The target is a bacterial protein-L-isoaspartate O-methyltransferase: MSNVDFDRQRNELVETGVCRLGVRDDAVLQAMRSVPREEFVSEAMREFAYRNAPLPIGSGQTISQPLIVAYMAEALELTATDRVLEIGAGSGYAAAVVSRIAKEVFTVERHRELADAARSRLERLGYDNVHVLHADGTLGWPEHAPFDAIVVSAGAPRVPPALLQQLVIGGRLVIPVGDQQHCQKLIRVTRRGEDDFQHEQLTDVRFVPLVGEAGWESTEE

The starting nanobody, numbered sequentially along the chain, is: QVQLQESGGGLVQPGGSLRLSCAASGFTVSSAIMSWVRQAPGEGREWVSTIVPRKGTTYYADSVEGRFTIARDNVKNTLYLLMDSLKSDDTAVYYCARIFLSSEPPPIDYWGQGTQVTVSS

In silico complex, binder last:
Amino acid sequence: MSNVDFDRQRNELVETGVCRLGVRDDAVLQAMRSVPREEFVSEAMREFAYRNAPLPIGSGQTISQPLIVAYMAEALELTATDRVLEIGAGSGYAAAVVSRIAKEVFTVERHRELADAARSRLERLGYDNVHVLHADGTLGWPEHAPFDAIVVSAGAPRVPPALLQQLVIGGRLVIPVGDQQHCQKLIRVTRRGEDDFQHEQLTDVRFVPLVGEAGWESTEE
Amino acid sequence: QVQLQESGGGLVQPGGSLRLSCAASGFTVSSAIMSWVRQAPGEGREWVSTIVPRKGTTYYADSVEGRFTIARDNVKNTLYLLMDSLKSDDTAVYYCARIFLSSEPPPIDYWGQGTQVTVSS
Repeated sequence: MSNVDFDRQRNELVETGVCRLGVRDDAVLQAMRSVPREEFVSEAMREFAYRNAPLPIGSGQTISQPLIVAYMAEALELTATDRVLEIGAGSGYAAAVVSRIAKEVFTVERHRELADAARSRLERLGYDNVHVLHADGTLGWPEHAPFDAIVVSAGAPRVPPALLQQLVIGGRLVIPVGDQQHCQKLIRVTRRGEDDFQHEQLTDVRFVPLVGEAGWESTEE
Repeated sequence: QVQLQESGGGLVQPGGSLRLSCAASGFTVSSAIMSWVRQAPGEGREWVSTIVPRKGTTYYADSVEGRFTIARDNVKNTLYLLMDSLKSDDTAVYYCARIFLSSEPPPIDYWGQGTQVTVSS
């Protein structure tokens, strides 16, 4: 398997499937070009890594479409000094992308098998500024709060209150909200003051459900 | 029940103008990434233009920048492509597309049936 072939496919995907579709933040585009998505999927799925589509990763979960990863990263308005919380680590791909822009990434995954695999993968690939926790993501990660930005990679019935409280003033939260069986709305919440939150609707999306105390109830044991 | 229907194509001389329309139903045009894509006979699909949700920032392929304008009418829920200074190389079937953002496979991109634009010298 040639790394040159994957490098070419990655750069082509970023140009045709991300940049042309309206994600123009240079830091986001460079991050997307630098993260080897093929390392975040199973061996059987490597040939599909650079299709602009989600792929299965086990436990009923997916590695998200490259375009939505880029779109959400841009919506966070990240800087190199930001501390970012991600809910729903999955394969660790989106955390790796964000880690090329932000100072530190803290990601929470409720599925132990995915959390352990993502932690191991991120360590092996050298993403030393990404930290993985196996826990209920709807509660955030209070021990490392507050965060400059929060991104939620699963659809919730409402914004979990703990996540709002874990933002700095001026911080941004990007989250899909809506019915688990229909399209959700991707929203951005900006914390403008201690109890002052501005909401913006961004676009329609469809994500797997966010399961947890402040999310959906599990339908699996 | 997402539907997209393009219209407004036709035969035009070089240097001429056309306005393509894409009537949308089953979703709100302003909340989606909307694109125009074209396909000349025997060619692959070529991206033409994109308008992003809400703010409506627009992007164009180098080959059409300065000549084409993507726009939308949120009241009529319709996407437009205003084409000026048409060239023979612009001859193609033009498709309106909604690009859907999904973490669940398979993603569903919705495409219209297309409208033919022919620029004859």

All structures and binding effects described here are predictions, and none has been measured.

The first design makes three binder replacements, R54Y, Y59T and E104Y. In CDR2, R54 lies against target Q201 and L202, and Y59 against target G22 and R24; in CDR3, E104 rests on target R206, F207 and V208. Compared with the starting nanobody, the trio produces tighter predicted binding and becomes the parent sequence. Y54 now spans target Y71 and L202, T59 hydrogen-bonds to the target R20 backbone, and Y104 adds a hydrogen bond to target H182. Any of these could outweigh the contacts lost elsewhere in CDR3.

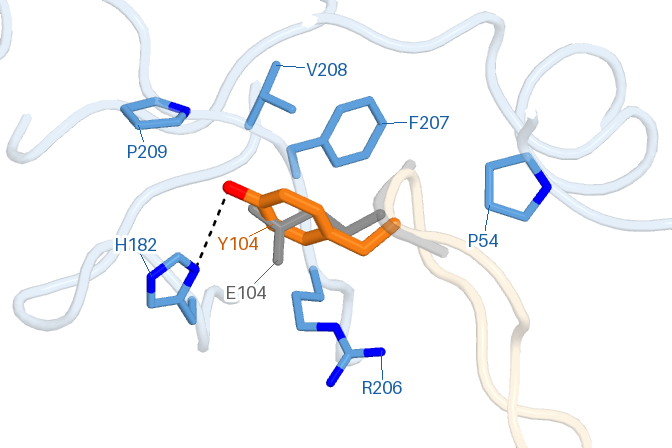
E104Y is shown near target H182, R206, F207 and V208, with the old side chain gray, the new one orange and target residues blue. These views use one predicted model apiece and draw its polar contacts as dashes; the description keeps to bonds found in a majority of the models.

Next come F100L and L101D. Binder F100 leans on target R206, while L101 sits among target L67, I68, Y71 and V205 and pairs its backbone with R206. This mutant should bind far less avidly than the parent sequence, which stays. It cannot be placed reliably on the target, but putting a carboxylate into such a hydrophobic pocket is probably costly.

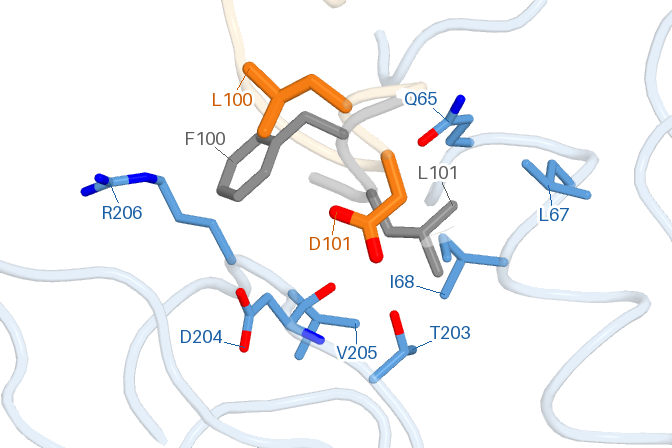
L101D and F100L are shown with target L67, I68, V205 and R206.

Y54E and S102Q replace the binder's ring on target Y71 and L202 and a serine that hydrogen-bonds to target Q65 and R206. In this model, they appear to leave the nanobody worse at binding. E54 forms a salt bridge with target R188, but loses Y71 and approaches the like-charged E200, while binder Q102 only grazes the surface. The ion pair presumably cannot repay the lost packing and hydrogen bonds.

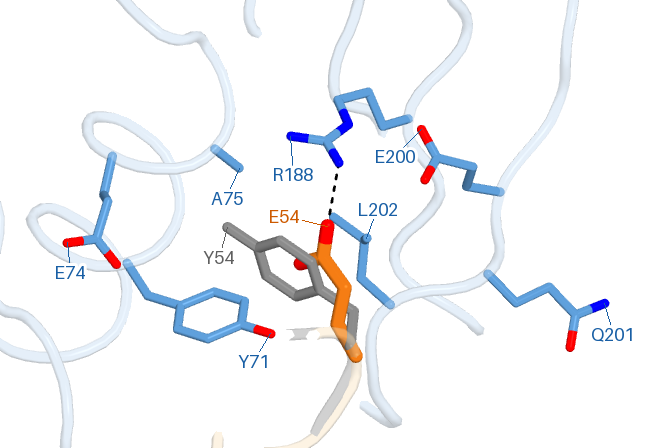
Y54E is shown among target Y71, R188, E200 and L202.

Another design combines I33K, L101M and Y104H. Binder I33 just brushes target L21 and L67, L101 fills the hydrophobic pocket, and Y104 contacts target H182 and R206 through V208. Against the parent sequence, these replacements produce much looser predicted binding. There is no dependable complex to inspect, though a lysine charge beside two leucines is a plausible liability, as is reshaping the pocket residue.

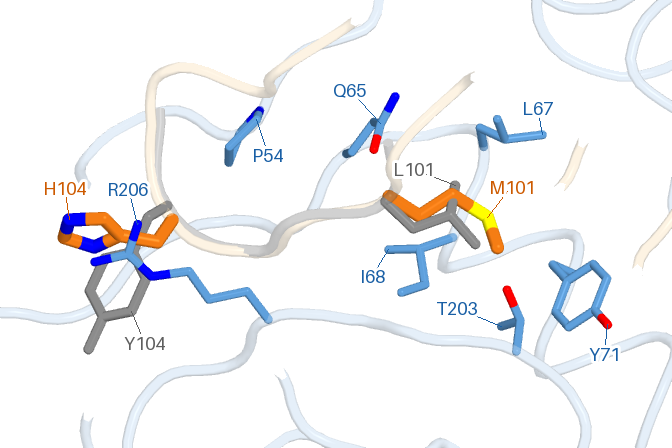
L101M and Y104H are shown with target L67, I68, Y71 and R206.

P53L and Y104F change a binder proline touching target Y71 and T203 and remove the hydroxyl from the tyrosine bonded to target H182. The mutant should bind about as well as the parent sequence, which is kept. L53 finds no lasting contact, and F104 loses target H182 but still covers R206 through V208. That hydrogen bond looks dispensable, although new packing of binder T57 on target G22 may compensate.

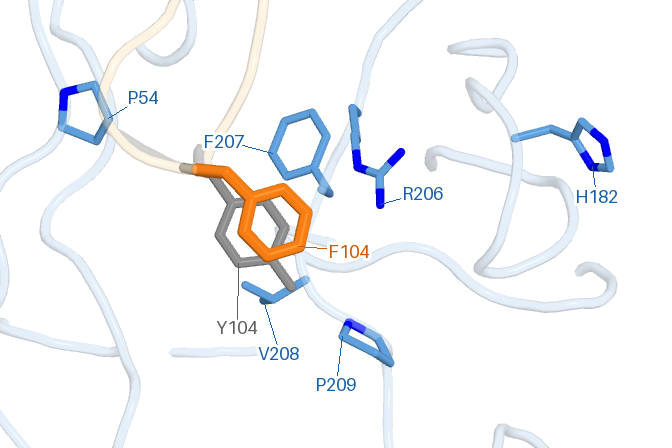
Y104F is shown beside target H182, R206, F207 and V208.

With T50M, I99M and P107I, attention turns to target L21, which binder T50 and I99 both touch. T50 also hydrogen-bonds to the target R20 backbone, and binder P107 meets target A53. The modelled nanobody appears much worse at binding, with no well-defined placement. Methionine cannot supply threonine's hydroxyl, and two longer side chains may crowd L21.

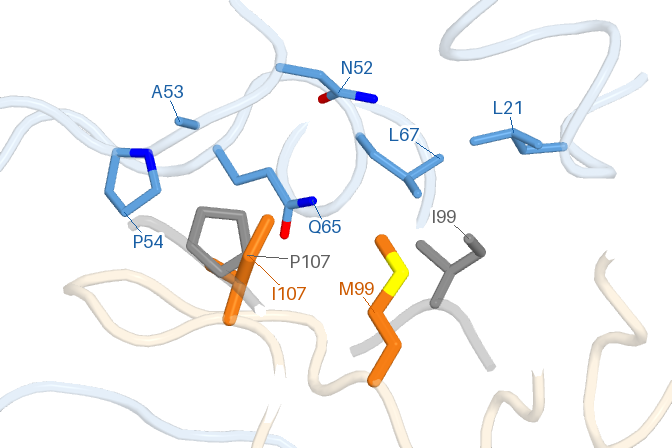
P107I and I99M are shown near target L21, N52 and A53.

The next replacements are S31H, S102W and Y104M, at binder residues that hydrogen-bond to the target: S31 to T203 and D204, S102 to Q65 and R206, and Y104 to H182. Relative to the parent sequence, they produce looser computed binding. Their backbone bonds survive, but the side-chain bonds to target D204, R206 and H182 go. W102 gains packing on target A53 and P54 as binder P105 and P107 lose theirs, so the indole may merely displace existing contacts.

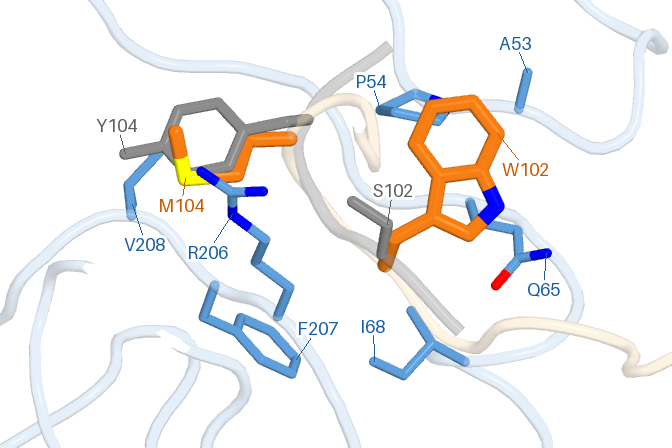
Y104M and S102W are shown with target A53, P54, Q65 and R206.

S31R, I33L and S103Y follow. Binder S31 bonds to target T203 and D204, I33 skims target L21 and L67, and S103 nestles against target F207, hydrogen-bonding to T62, R206 and V208. This mutant is expected to bind far less avidly than the parent sequence. Its position is too uncertain to read contacts from, but tyrosine may well be too bulky where the two backbones run so close.

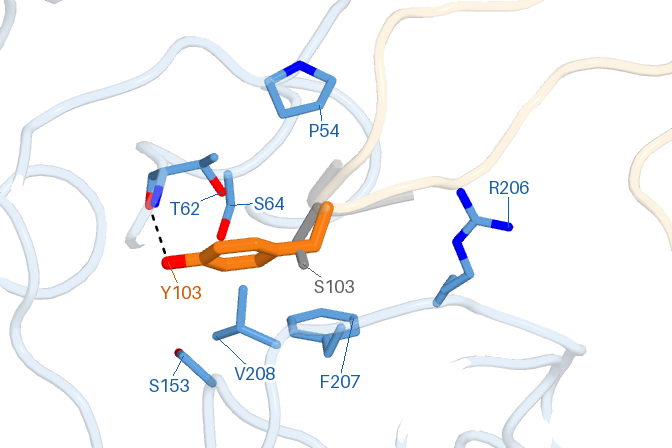
S103Y is shown among target T62, R206, F207 and V208.

Y54M and T59Q return to CDR2, where Y54 lies on target Y71 and L202, and T59 touches target R24 and bonds to the R20 backbone. In the model, the pair appears to leave the binder worse at binding. M54 keeps only target L202, and Q59 only target R24. The flexible side chains seem to be poor substitutes for a broad ring and a short, well-placed hydroxyl, though their effects cannot be separated.

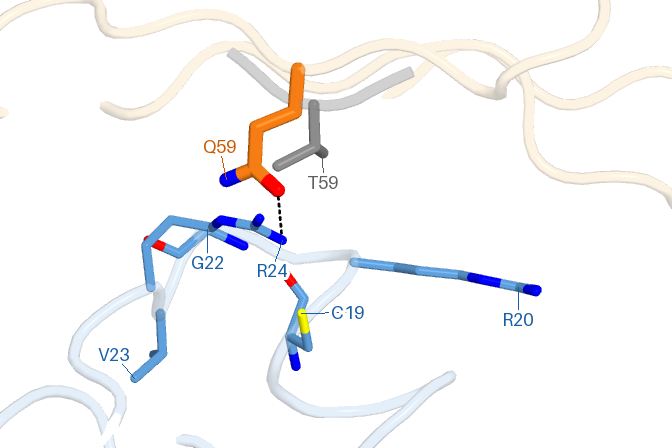
T59Q is shown near target R20, G22 and R24.

S35E, Y54F and L101I alter a binder serine at the edge of target L21, the ring on target Y71 and L202, and the pocket leucine. Compared with the parent sequence, they produce much looser predicted binding. F54 keeps both partners, whereas I101 holds target I68 and V205 but loses L67 and Y71. Branching nearer the backbone probably fits this pocket poorly, and binder E35, still hardly touching the target, may add an unsatisfied charge.

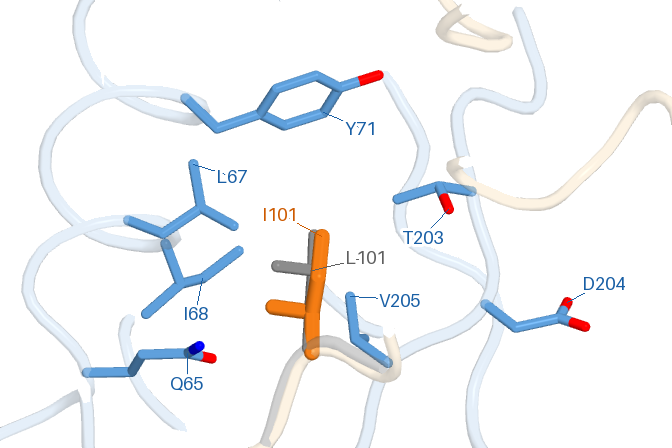
L101I is shown with target L67, I68, Y71 and V205.

A further design carries A32F, I33T and I99L. Binder A32 lightly touches target T203, I33 is near target L21 and L67, and I99 presses on that same L21. The mutant should bind much less avidly than the parent sequence. F32 settles on target D204, which loses its salt bridge to binder R98, while L99 still meets target L21. These modest changes do not clearly explain so large a drop.

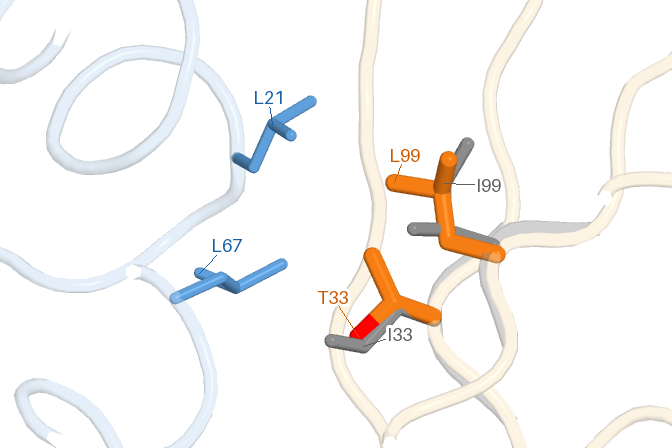
I99L and I33T are shown beside target L21 and L67.

T50E, T59M and I99Y replace both binder threonines that bond to the target R20 backbone, along with the isoleucine on target L21. As modelled, they appear to leave the nanobody far worse at binding, and no trustworthy arrangement emerges. Neither glutamate nor methionine normally donates a side-chain hydrogen bond, so this anchor is probably lost, and the tyrosine may add crowding.

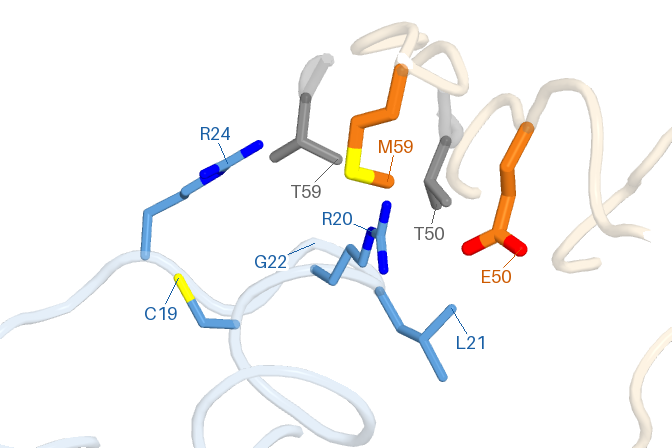
T59M and T50E are shown near target R20, L21 and R24.

K55R and T59E change a binder lysine just within reach of target E74 and the threonine contacting target R20 and R24. Set against the parent sequence, they produce looser predicted binding. Yet both form salt bridges, R55 with target E74 and E59 with target R24. Surface ion pairs often gain little over hydration, and here they may be worth less than the lost bond to the R20 backbone.

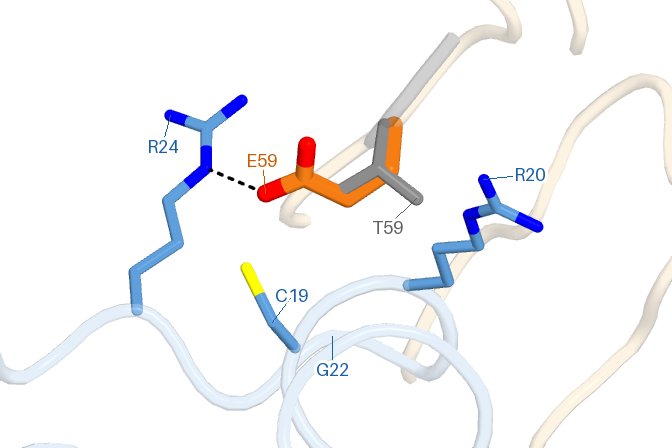
T59E is shown with target R20, G22 and R24.

P53N, P105L and P107S remove three binder prolines, the first resting on target Y71 and T203, the second on target P54 and the third on target A53. This mutant should bind much as the parent sequence does, and is not carried forward. N53 and L105 make little contact, while S107 hydrogen-bonds to target Q65 as binder S102 lets go of it. None of these prolines seems essential.

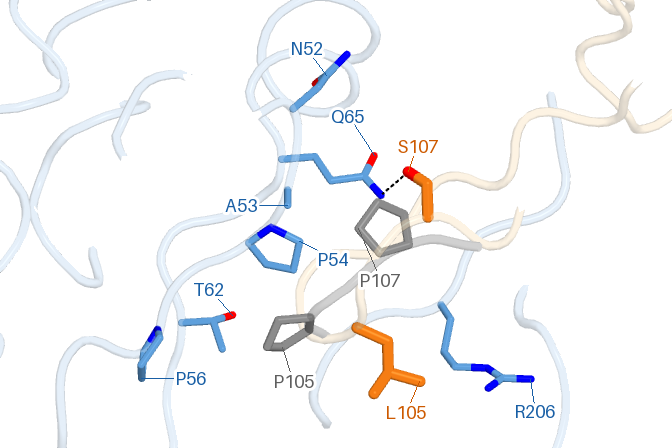
P107S and P105L are shown near target A53, P54 and Q65.

S103V and P107M replace the binder serine bonded to target T62, R206 and V208 and the proline on target A53. In this model, they appear to leave the nanobody better at binding, and the design becomes the parent sequence. V103 keeps the backbone pairing with target R206 and the packing on F207, while M107 reaches target L21, N52 and Q65. That broader packing plausibly outweighs the lost hydrogen bonds and the loss of binder R98's salt bridge to target D204, though neither replacement is tested alone.

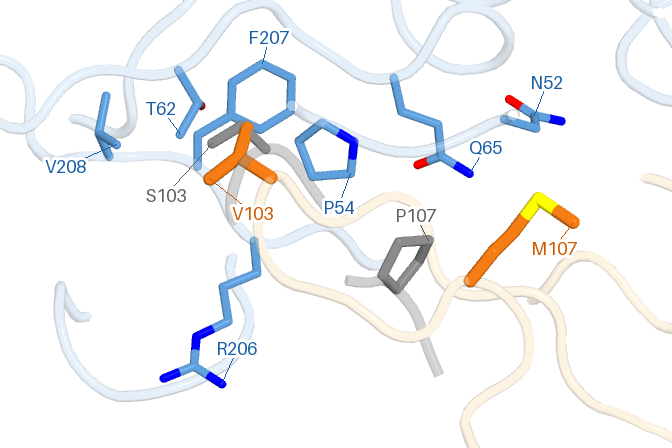
S103V and P107M are shown with target N52, Q65, R206 and F207.

T59Y and M107P restore two starting residues, replacing the binder threonine bonded to target R20 and the methionine on target L21, N52 and Q65. Compared with the new parent sequence, they produce much looser predicted binding. Y59 lies on target G22 and R24 without the backbone bond, and P107 reaches only target A53. Since binder V103 remains, this suggests that T59, M107 or both contribute substantially.

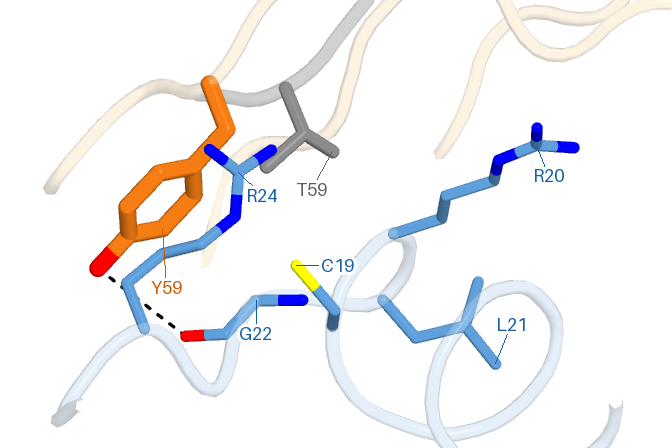
T59Y is shown beside target R20, G22 and R24.

The best design overall carries R54Y, Y59T, S103V, E104Y and P107M. It is predicted to bind better than the start, with moderate confidence in its interface: QVQLQESGGGLVQPGGSLRLSCAASGFTVSSAIMSWVRQAPGEGREWVSTIVPYKGTTTYADSVEGRFTIARDNVKNTLYLLMDSLKSDDTAVYYCARIFLSVYPPMIDYWGQGTQVTVSS

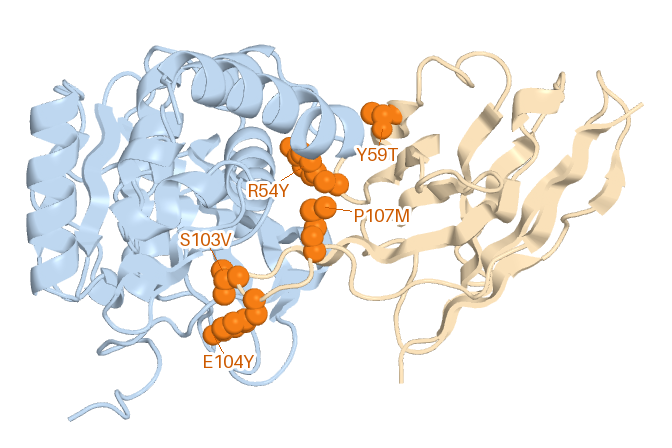
The final complex is shown with the target pale blue, the binder pale orange and the side chains that differ from the start as orange spheres.

The predictions favor a binder whose CDR3 pairs its backbone with target R206 through positions 101 and 103, while S31 holds the same strand at target T203 and D204. Leucine appears best suited to position 101, in the pocket of target L67, I68, Y71 and V205, and a compact residue such as valine suits 103. They also favor an aromatic ring at binder 54 across target Y71 and L202, threonines at binder 50 and 59 beside target L21 and R20, and binder I99 and M107 around target L21. Binder position 104 accepts tyrosine or phenylalanine, and 53 and 105 look tolerant.

Because replacements always come in groups, the cautions are inferences too. The predictions argue against charge or altered shape in the leucine pocket, bulk at binder 50 or 103, and trading ring packing or the hydrogen bond to the target R20 backbone for surface salt bridges.